Interviewer: The target is RaiA, a ribosome-associated translation inhibitor from Bacteroidota. The site spans several strands, nearby loops and a neighbouring helix.

The target sequence is: MDIRINPVGFSVNPVLEEFINKKFSKLEKYHDGIMSIDVTLKLEKDDHLENKLAEVHVDVKGQDVFAKKNAKTFEETVDELYDVLKRQLVRAKEKREN

The starting minibinder, 91 residues long, is: MKPYKITQEELHIIAAKILAVVDEEAPVTVAARGGNIVEVYKDAILDDEKREEYISSIREIIKDVLGGVSVKASWREEDGNTILSFDVYKQ

The predicted pose of the binder on its target:
């Protein structure tokens, strides 16, 4: 399973990179068909305290899952995305026979 | 009717547009199934008015991006979530 982190217009520090890698690697517990996880990190330029945006694409064999969230920190954004993606991967595993 | 096979590039564009219009109060996920089905998961139960608004908006997004397709929309509720399903066919 490949995890790719793509910050747009800035550099991500190694601590955040490791946090994202460690958190999203746990998704393999819930679905063994994950091919890759692409994480795009963006800073919304304007006005909102919750300007730390992450977009995630999970490539599951025969299926694609996309999620987006913004929060005050990238760590919070990633935590919330992890919970959402976990639920979708569990759901996808339970329903792939249908 | 023949299923329209949505490419990964097309799906990425569709998903980005869907995620931009859906209410952010509850988490939203977009998934593709079988190559011609787009599913939108909202971690909430939607009232009828909001649900129809999303269905209408998402149907138009798909038609605008792909062109020359027909889209059958349906919805269901599961475990406190609303799942909107969009089956895409060649016109």
């Amino acid at each position: 399973m490949d995890i790719r982190i793509n910050p747009v217009g800035f550099s991500v520090n190694p601590v955040l990179e490791e946090f994202i890698n460690k958190k999203f690697s746990k998704l393999e517990k819930y679905h063994d068909g994950i091919m890759s996880i692409d994480v795009t990190l963006k800073l919304e330029k304007d006005d909102h305290l919750e300007n730390k945006l992450a977009e995630v694409h999970v490539d599951v064999k025969g299926q694609d899952v996309f999620a987006k969230k913004n929060a005050k920190t990238f760590e919070e954004t990633v935590d919330e995305l992890y919970d959402v993606l976990k639920r979708q991967l569990v759901r996808a595993k339970e329903k792939r026979e249908n | 009717m023949k299923p329209y096979k949505i490419t990964q590039e097309e799906l990425h564009i569709i998903a980005a547009k869907i995620l931009a219009v859906v209410d952010e109060e509850a988490p939203v996920t977009v998934a593709a199934r079988g190559g011609n089905i787009v599913e939108v998961y909202k971690d909430a139960i939607l009232d009828d008015e909001k649900r129809e608004e999303y269905i209408s908006s998402i149907r138009e997004i798909i038609k605008d991006v792909l062109g020359g397709v027909s889209v059958k929309a349906s919805w269901r509720e599961e475990d406190g979530n609303t799942i909107l399903s969009f089956d895409v066919y060649k016109q």

What are we judging the mutants by?

Designer: Every structure and binding outcome here is computed rather than measured. Each mutant is built on the running best, initially the starting design, and compared with it.

Interviewer: Would changing binder arginine 76 to lysine give a firmer predicted hold?

Designer: No, about the same. On the binder's third strand, Arg76 sits near target Lys95, while lysine sits near target Arg91, as binder Arg33 now does. The replacement still leaves positive charge facing positive charge. We keep arginine.

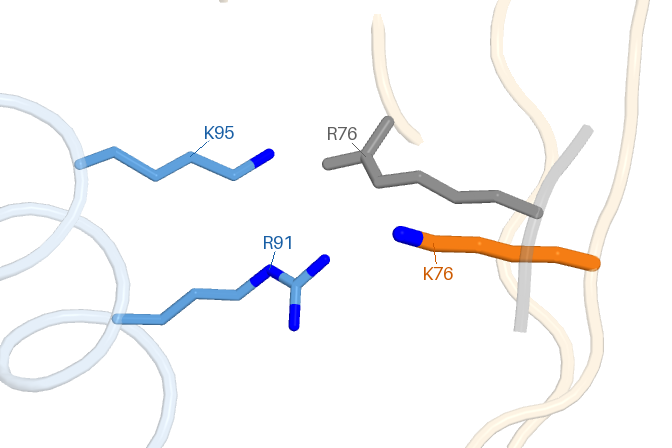
Arginine 76 to lysine, with the old side chain in gray, the new in orange, and target Arg91 and Lys95 in blue. Each close-up shows one of several predicted models, with close polar atoms joined by dashes; the discussion ignores those that don't recur across predictions.

Interviewer: Tell me whether leucine 11 to glycine makes predicted binding better or worse.

Designer: Neither; it looks about equal. Leu11, in the binder's first helix, rests against target Asp64 and Phe66, whereas glycine only grazes Phe66. Elsewhere, binder Glu24 gains a salt bridge to target Lys68, which may offset the loss. Leucine stays.

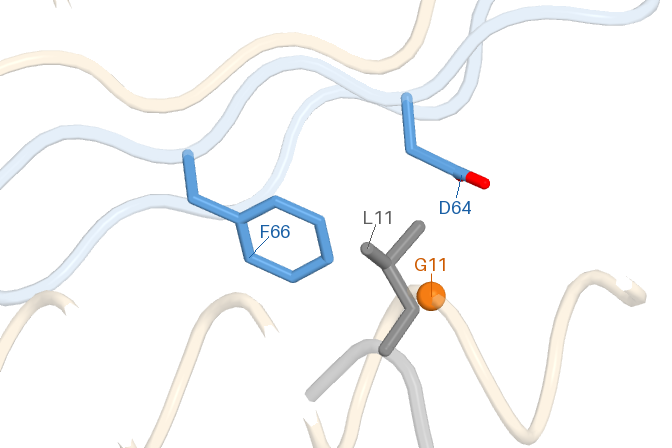
Leucine 11 to glycine, with target Asp64 and Phe66.

Interviewer: Could alanine 31 to lysine weaken the modelled interaction?

Designer: Yes, it is predicted to weaken it. Ala31, on the binder's first strand, lies against target Val65. The mutant cannot be placed reliably, so I can only infer that a long, charged side chain fits poorly against that hydrophobic neighbour.

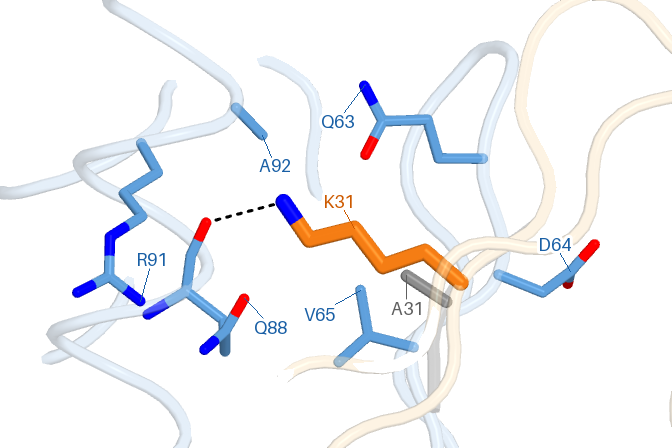
Alanine 31 to lysine, with target residues including Val65, Gln88 and Arg91.

Interviewer: With alanine 31 to serine, would the binder be expected to hold more firmly?

Designer: No, about as firmly as before. Serine preserves the contact with target Val65, and binder Thr29 now meets target Ala67. A small side chain seems to fit even with a hydroxyl. We retain alanine.

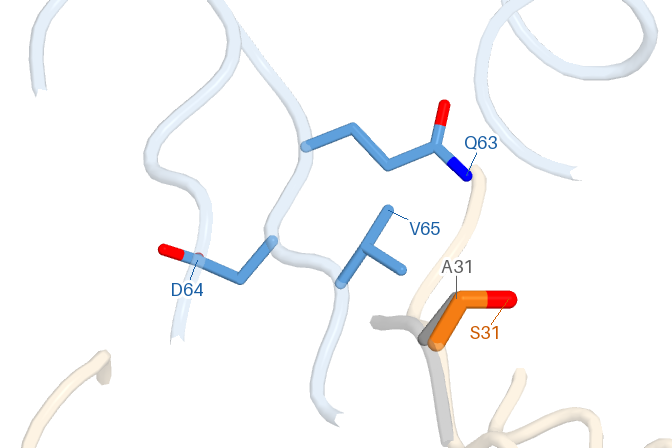
Alanine 31 to serine, with target Gln63, Asp64 and Val65.

Interviewer: Is predicted binding better or worse with tyrosine 41 to phenylalanine?

Designer: About equal. From the binder's second strand, either ring lies against Gln88 and Arg91 on the target helix, so the hydroxyl appears dispensable here. Binder Arg33 also comes against target Lys95, but the running best is unchanged.

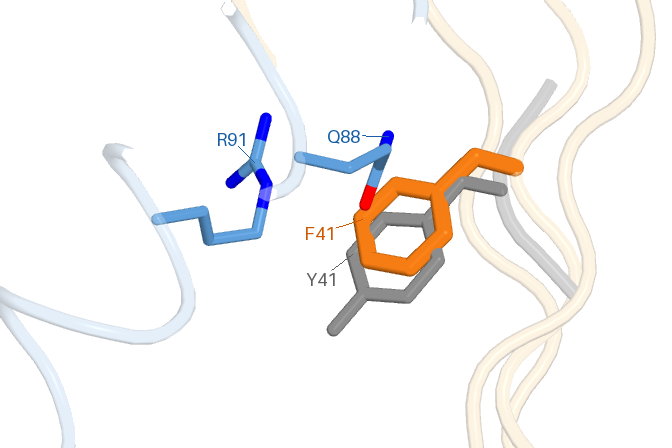
Tyrosine 41 to phenylalanine, with target Gln88 and Arg91.

Interviewer: Might alanine 15 to glutamate loosen the predicted interaction?

Designer: Yes, it likely does. Ala15, in the binder's first helix, sits against target Phe66, and the mutant has no dependable modelled placement. Pressing a larger, charged group against an aromatic ring probably costs both room and favourable contact with water.

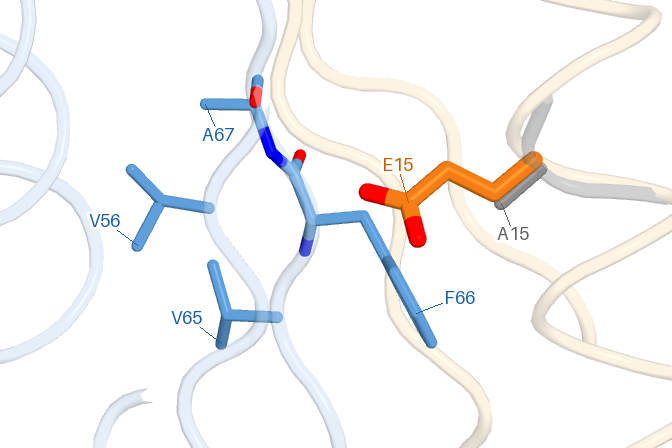
Alanine 15 to glutamate, laid onto the earlier design's pose, with target Val56, Val65, Phe66 and Ala67.

Interviewer: Would tyrosine 41 to leucine tighten the computed hold?

Designer: No, it stays much the same. Leucine keeps the ring's contact with target Gln88 but not Arg91. Meanwhile, binder Glu39 forms a salt bridge with that arginine, binder Asn81 hydrogen-bonds to target Arg87, and binder His12 meets target His57. These may compensate. We still carry the starting design.

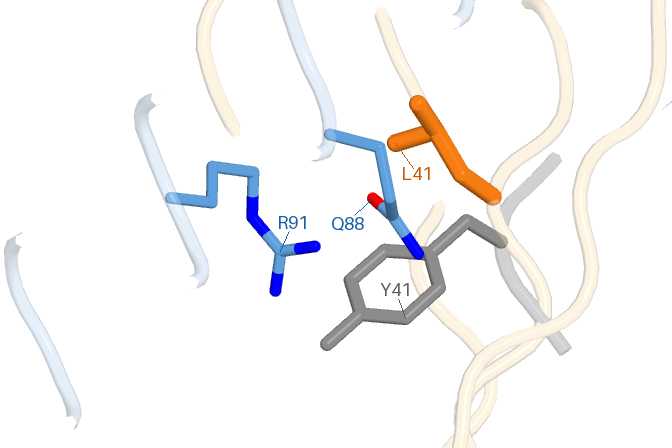
Tyrosine 41 to leucine, with target Gln88 and Arg91.

Interviewer: Does glutamine 8 to lysine leave predicted binding better or worse?

Designer: Far better. Gln8, in the binder's first helix, hardly reaches target Asp59 and Asp64. Lysine forms salt bridges with them and rests against Asp64. Its long, positively charged side chain appears well matched to this acidic patch. This mutant becomes the running best.

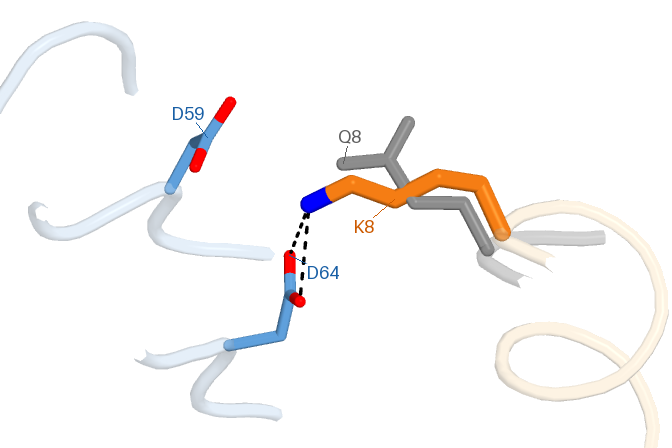
Glutamine 8 to lysine, with target Asp59 and Asp64.

Interviewer: With Lys8 in place, could tyrosine 41 to glutamate weaken the modelled interaction?

Designer: Unlikely; it is predicted to stay similar. Ring packing gives way to salt bridges with target Arg87 and Arg91 and a hydrogen bond to Gln88. Binder Leu19 and Glu24 gain interactions with target Lys68, but packing is lost between binder Lys8 and target Asp64, and between Leu19 and target Ala67. Gains and losses may cancel, and the running best stands.

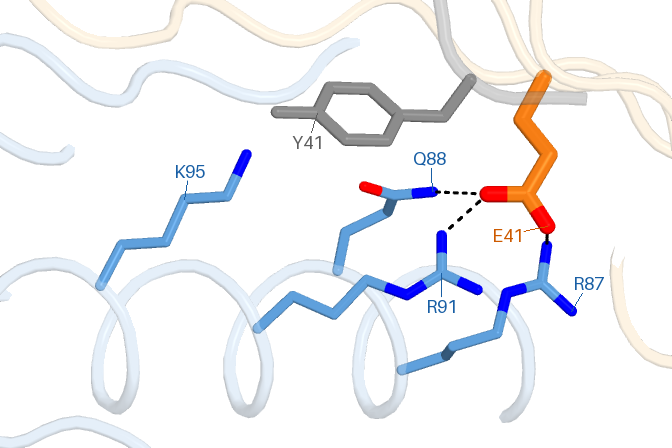
Tyrosine 41 to glutamate, with target Arg87, Gln88, Arg91 and Lys95.

Interviewer: Would glutamate 24 to serine give a firmer predicted grip?

Designer: Yes, much firmer. Glu24, in a binder loop, has no consistent target contact in the running best. Serine nestles against target Lys68 and Lys69 and hydrogen-bonds with Asn70, including backbone to backbone.

Hydrogen bonds involving backbone also form from binder Glu25 to target Lys69 and Asn70, and from binder Leu19 to target Lys68. Binder Leu11 and Ala32 lose contacts with target Asp64, and Leu19 with target Ala67. Even so, a small polar residue seems to let the loop settle along the target strand. Ser24 joins Lys8 in the running best.

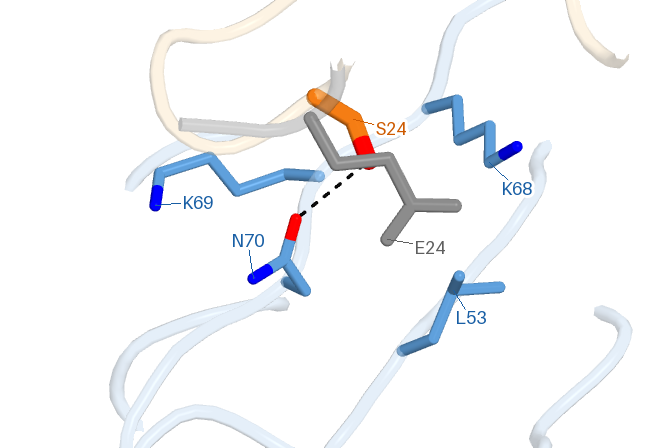
Glutamate 24 to serine, with the earlier binder laid onto the mutant's pose and target Leu53, Lys68, Lys69 and Asn70.

Interviewer: Is serine 24 to leucine better or worse for predicted binding?

Designer: Worse. Leucine still touches target Lys68 and makes a backbone hydrogen bond to Lys69, but the bonds to Asn70 disappear. Binder Glu25 loses its hydrogen bonds, and binder Pro27 leaves target Lys69. Added packing by binder Leu11, Leu19 and Thr29 apparently cannot compensate. Like glutamate, leucine may be too large here, so serine stays.

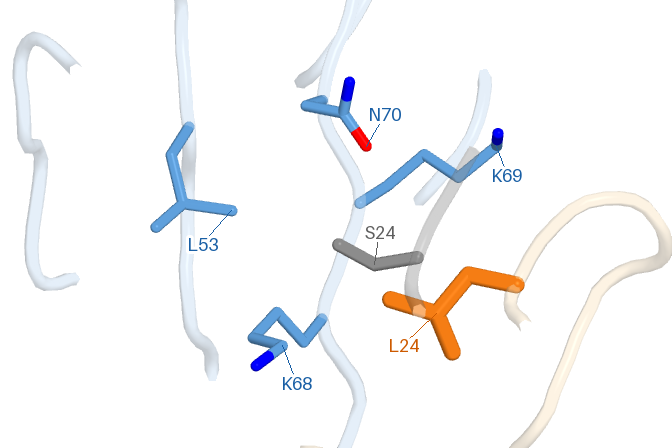
Serine 24 to leucine, with target Leu53, Lys68, Lys69 and Asn70.

Interviewer: Now that the binder has Ser24, could tyrosine 41 to glutamate weaken the modelled interaction?

Designer: Unlikely; it is predicted to strengthen it. Here Tyr41 lies against target Gln88 and Arg91 and hydrogen-bonds to the latter. Glutamate again makes salt bridges with Arg87 and Arg91 and a hydrogen bond to Gln88. Binder Thr29 gains packing with target Val84 and a hydrogen bond to Gln88, while binder Arg76 no longer sits near target Arg91.

The same replacement is neutral without Ser24, so perhaps the repositioned loop lets this charge pairing pay off. Glu41 enters the running best.

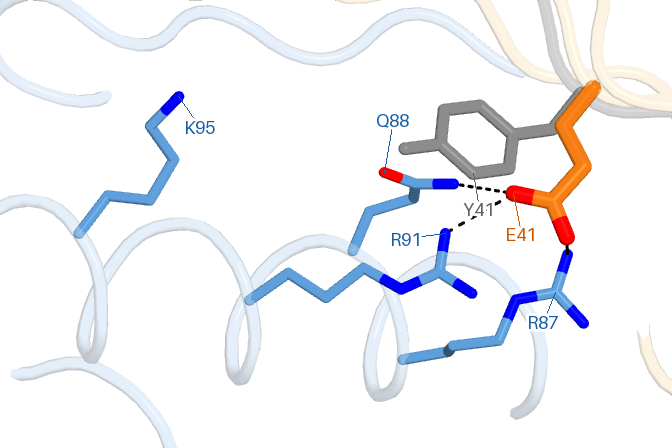
Tyrosine 41 to glutamate, with target Arg87, Gln88, Arg91 and Lys95.

Interviewer: With leucine 19 to tyrosine, is the binder expected to hold more firmly?

Designer: No, far less firmly. Leu19, in the binder's first helix, rests against target Lys68 and makes a backbone hydrogen bond to it. Tyrosine touches target Glu55, Ala67 and Lys68, and hydrogen-bonds to the Ala67 backbone instead. Those contacts don't explain so large a drop, though the ring may be an awkward shape here.

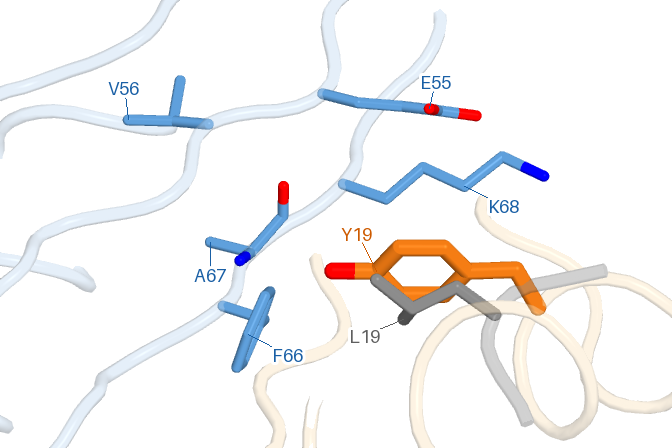
Leucine 19 to tyrosine, with target residues including Glu55, Ala67 and Lys68.

Interviewer: Tell me whether glutamate 25 to arginine helps or hurts predicted binding.

Designer: Neither; it looks about equal. This binder loop position keeps its backbone hydrogen bonds to target Lys69 and Asn70, which probably explains why reversing the charge matters little. Binder Ala32 gains a backbone hydrogen bond to target Gln63, but we keep glutamate.

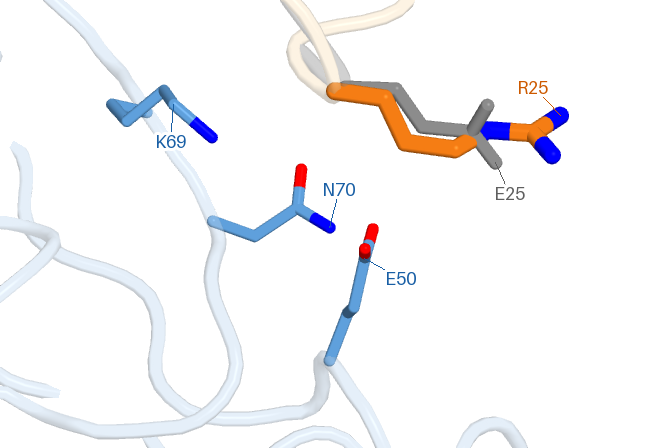
Glutamate 25 to arginine, with target Glu50, Lys69 and Asn70.

Interviewer: Could glutamate 41 to aspartate weaken the computed interaction?

Designer: Yes, it likely does. Aspartate keeps the hydrogen bond to target Gln88 and the salt bridge to Arg91, but loses the bridge to Arg87, as does binder Asp43. The charge is unchanged, so the shorter reach is the probable cause. Glu41 stays.

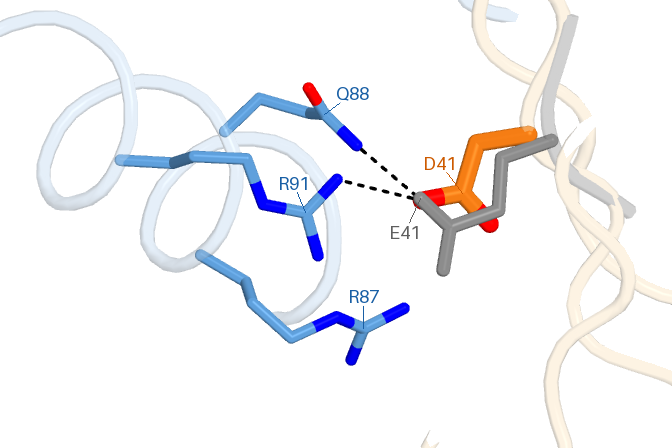
Glutamate 41 to aspartate, with target Arg87, Gln88 and Arg91.

Interviewer: Would leucine 19 to glutamine make the predicted hold firmer?

Designer: No, much weaker. Leucine sits against target Lys68, whereas this mutant's placement is too uncertain to read contacts from. Glutamine is similar in size but polar. Taken with the tyrosine result, that suggests the position needs both leucine's shape and its hydrophobicity.

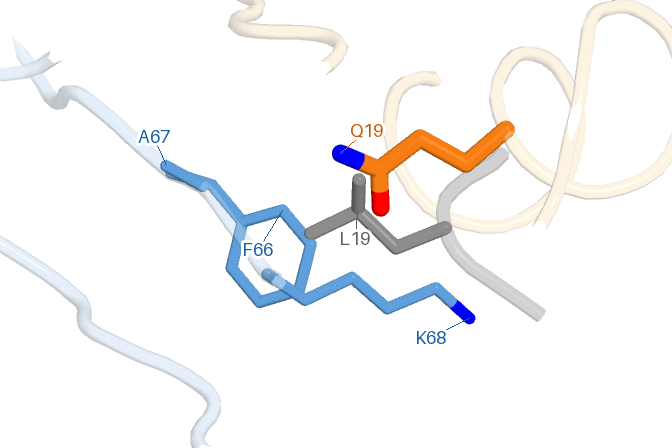
Leucine 19 to glutamine, with target Phe66, Ala67 and Lys68.

Interviewer: Does glutamate 25 to glutamine leave modelled binding better or worse?

Designer: About equal. The backbone hydrogen bonds to target Lys69 and Asn70 persist, as they do with glutamate and arginine, so the side chain seems to contribute little. The running best is unchanged.

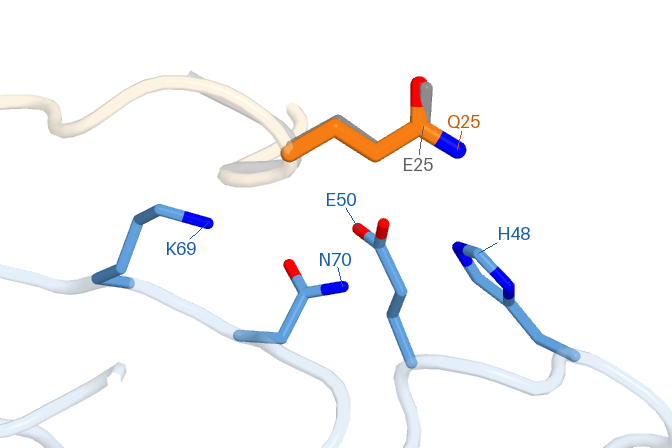
Glutamate 25 to glutamine, with target His48, Glu50, Lys69 and Asn70.

Interviewer: Which design comes out best overall?

Designer: The one combining glutamine 8 to lysine, glutamate 24 to serine and tyrosine 41 to glutamate. It is predicted to bind far better than the start, and its interface is modelled with confidence.

Its sequence is: MKPYKITKEELHIIAAKILAVVDSEAPVTVAARGGNIVEVEKDAILDDEKREEYISSIREIIKDVLGGVSVKASWREEDGNTILSFDVYKQ

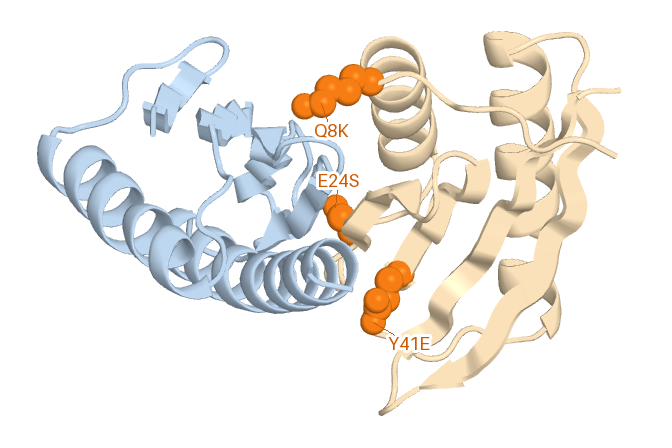
The whole final complex, with the target in pale blue, the binder in pale orange and side chains that differ from the start as orange spheres.

Interviewer: What does this target want from a binder?

Designer: The predictions favor a strand that pairs with the target's own, joining the backbones of binder Val28 and Val30 to target Lys68 and Phe66. Alongside it, binder Leu11, His12 and Ala15 cover target Phe66, and Leu19 rests against target Lys68. They favor alanine at binder position 15, alanine or serine at 31, leucine at 19, and a small polar serine at 24, where the loop meets target Asn70.

Around that core, they favor complementary charges: lysine at binder position 8 for target Asp59 and Asp64, and, with Ser24 present, glutamate at 41 for target Arg87 and Arg91. Binder positions 11, 25 and 76 tolerate the replacements tried. The predictions argue against long charged side chains at 15 or 31, tyrosine or glutamine at 19, larger residues at 24, and shortening the acid at 41.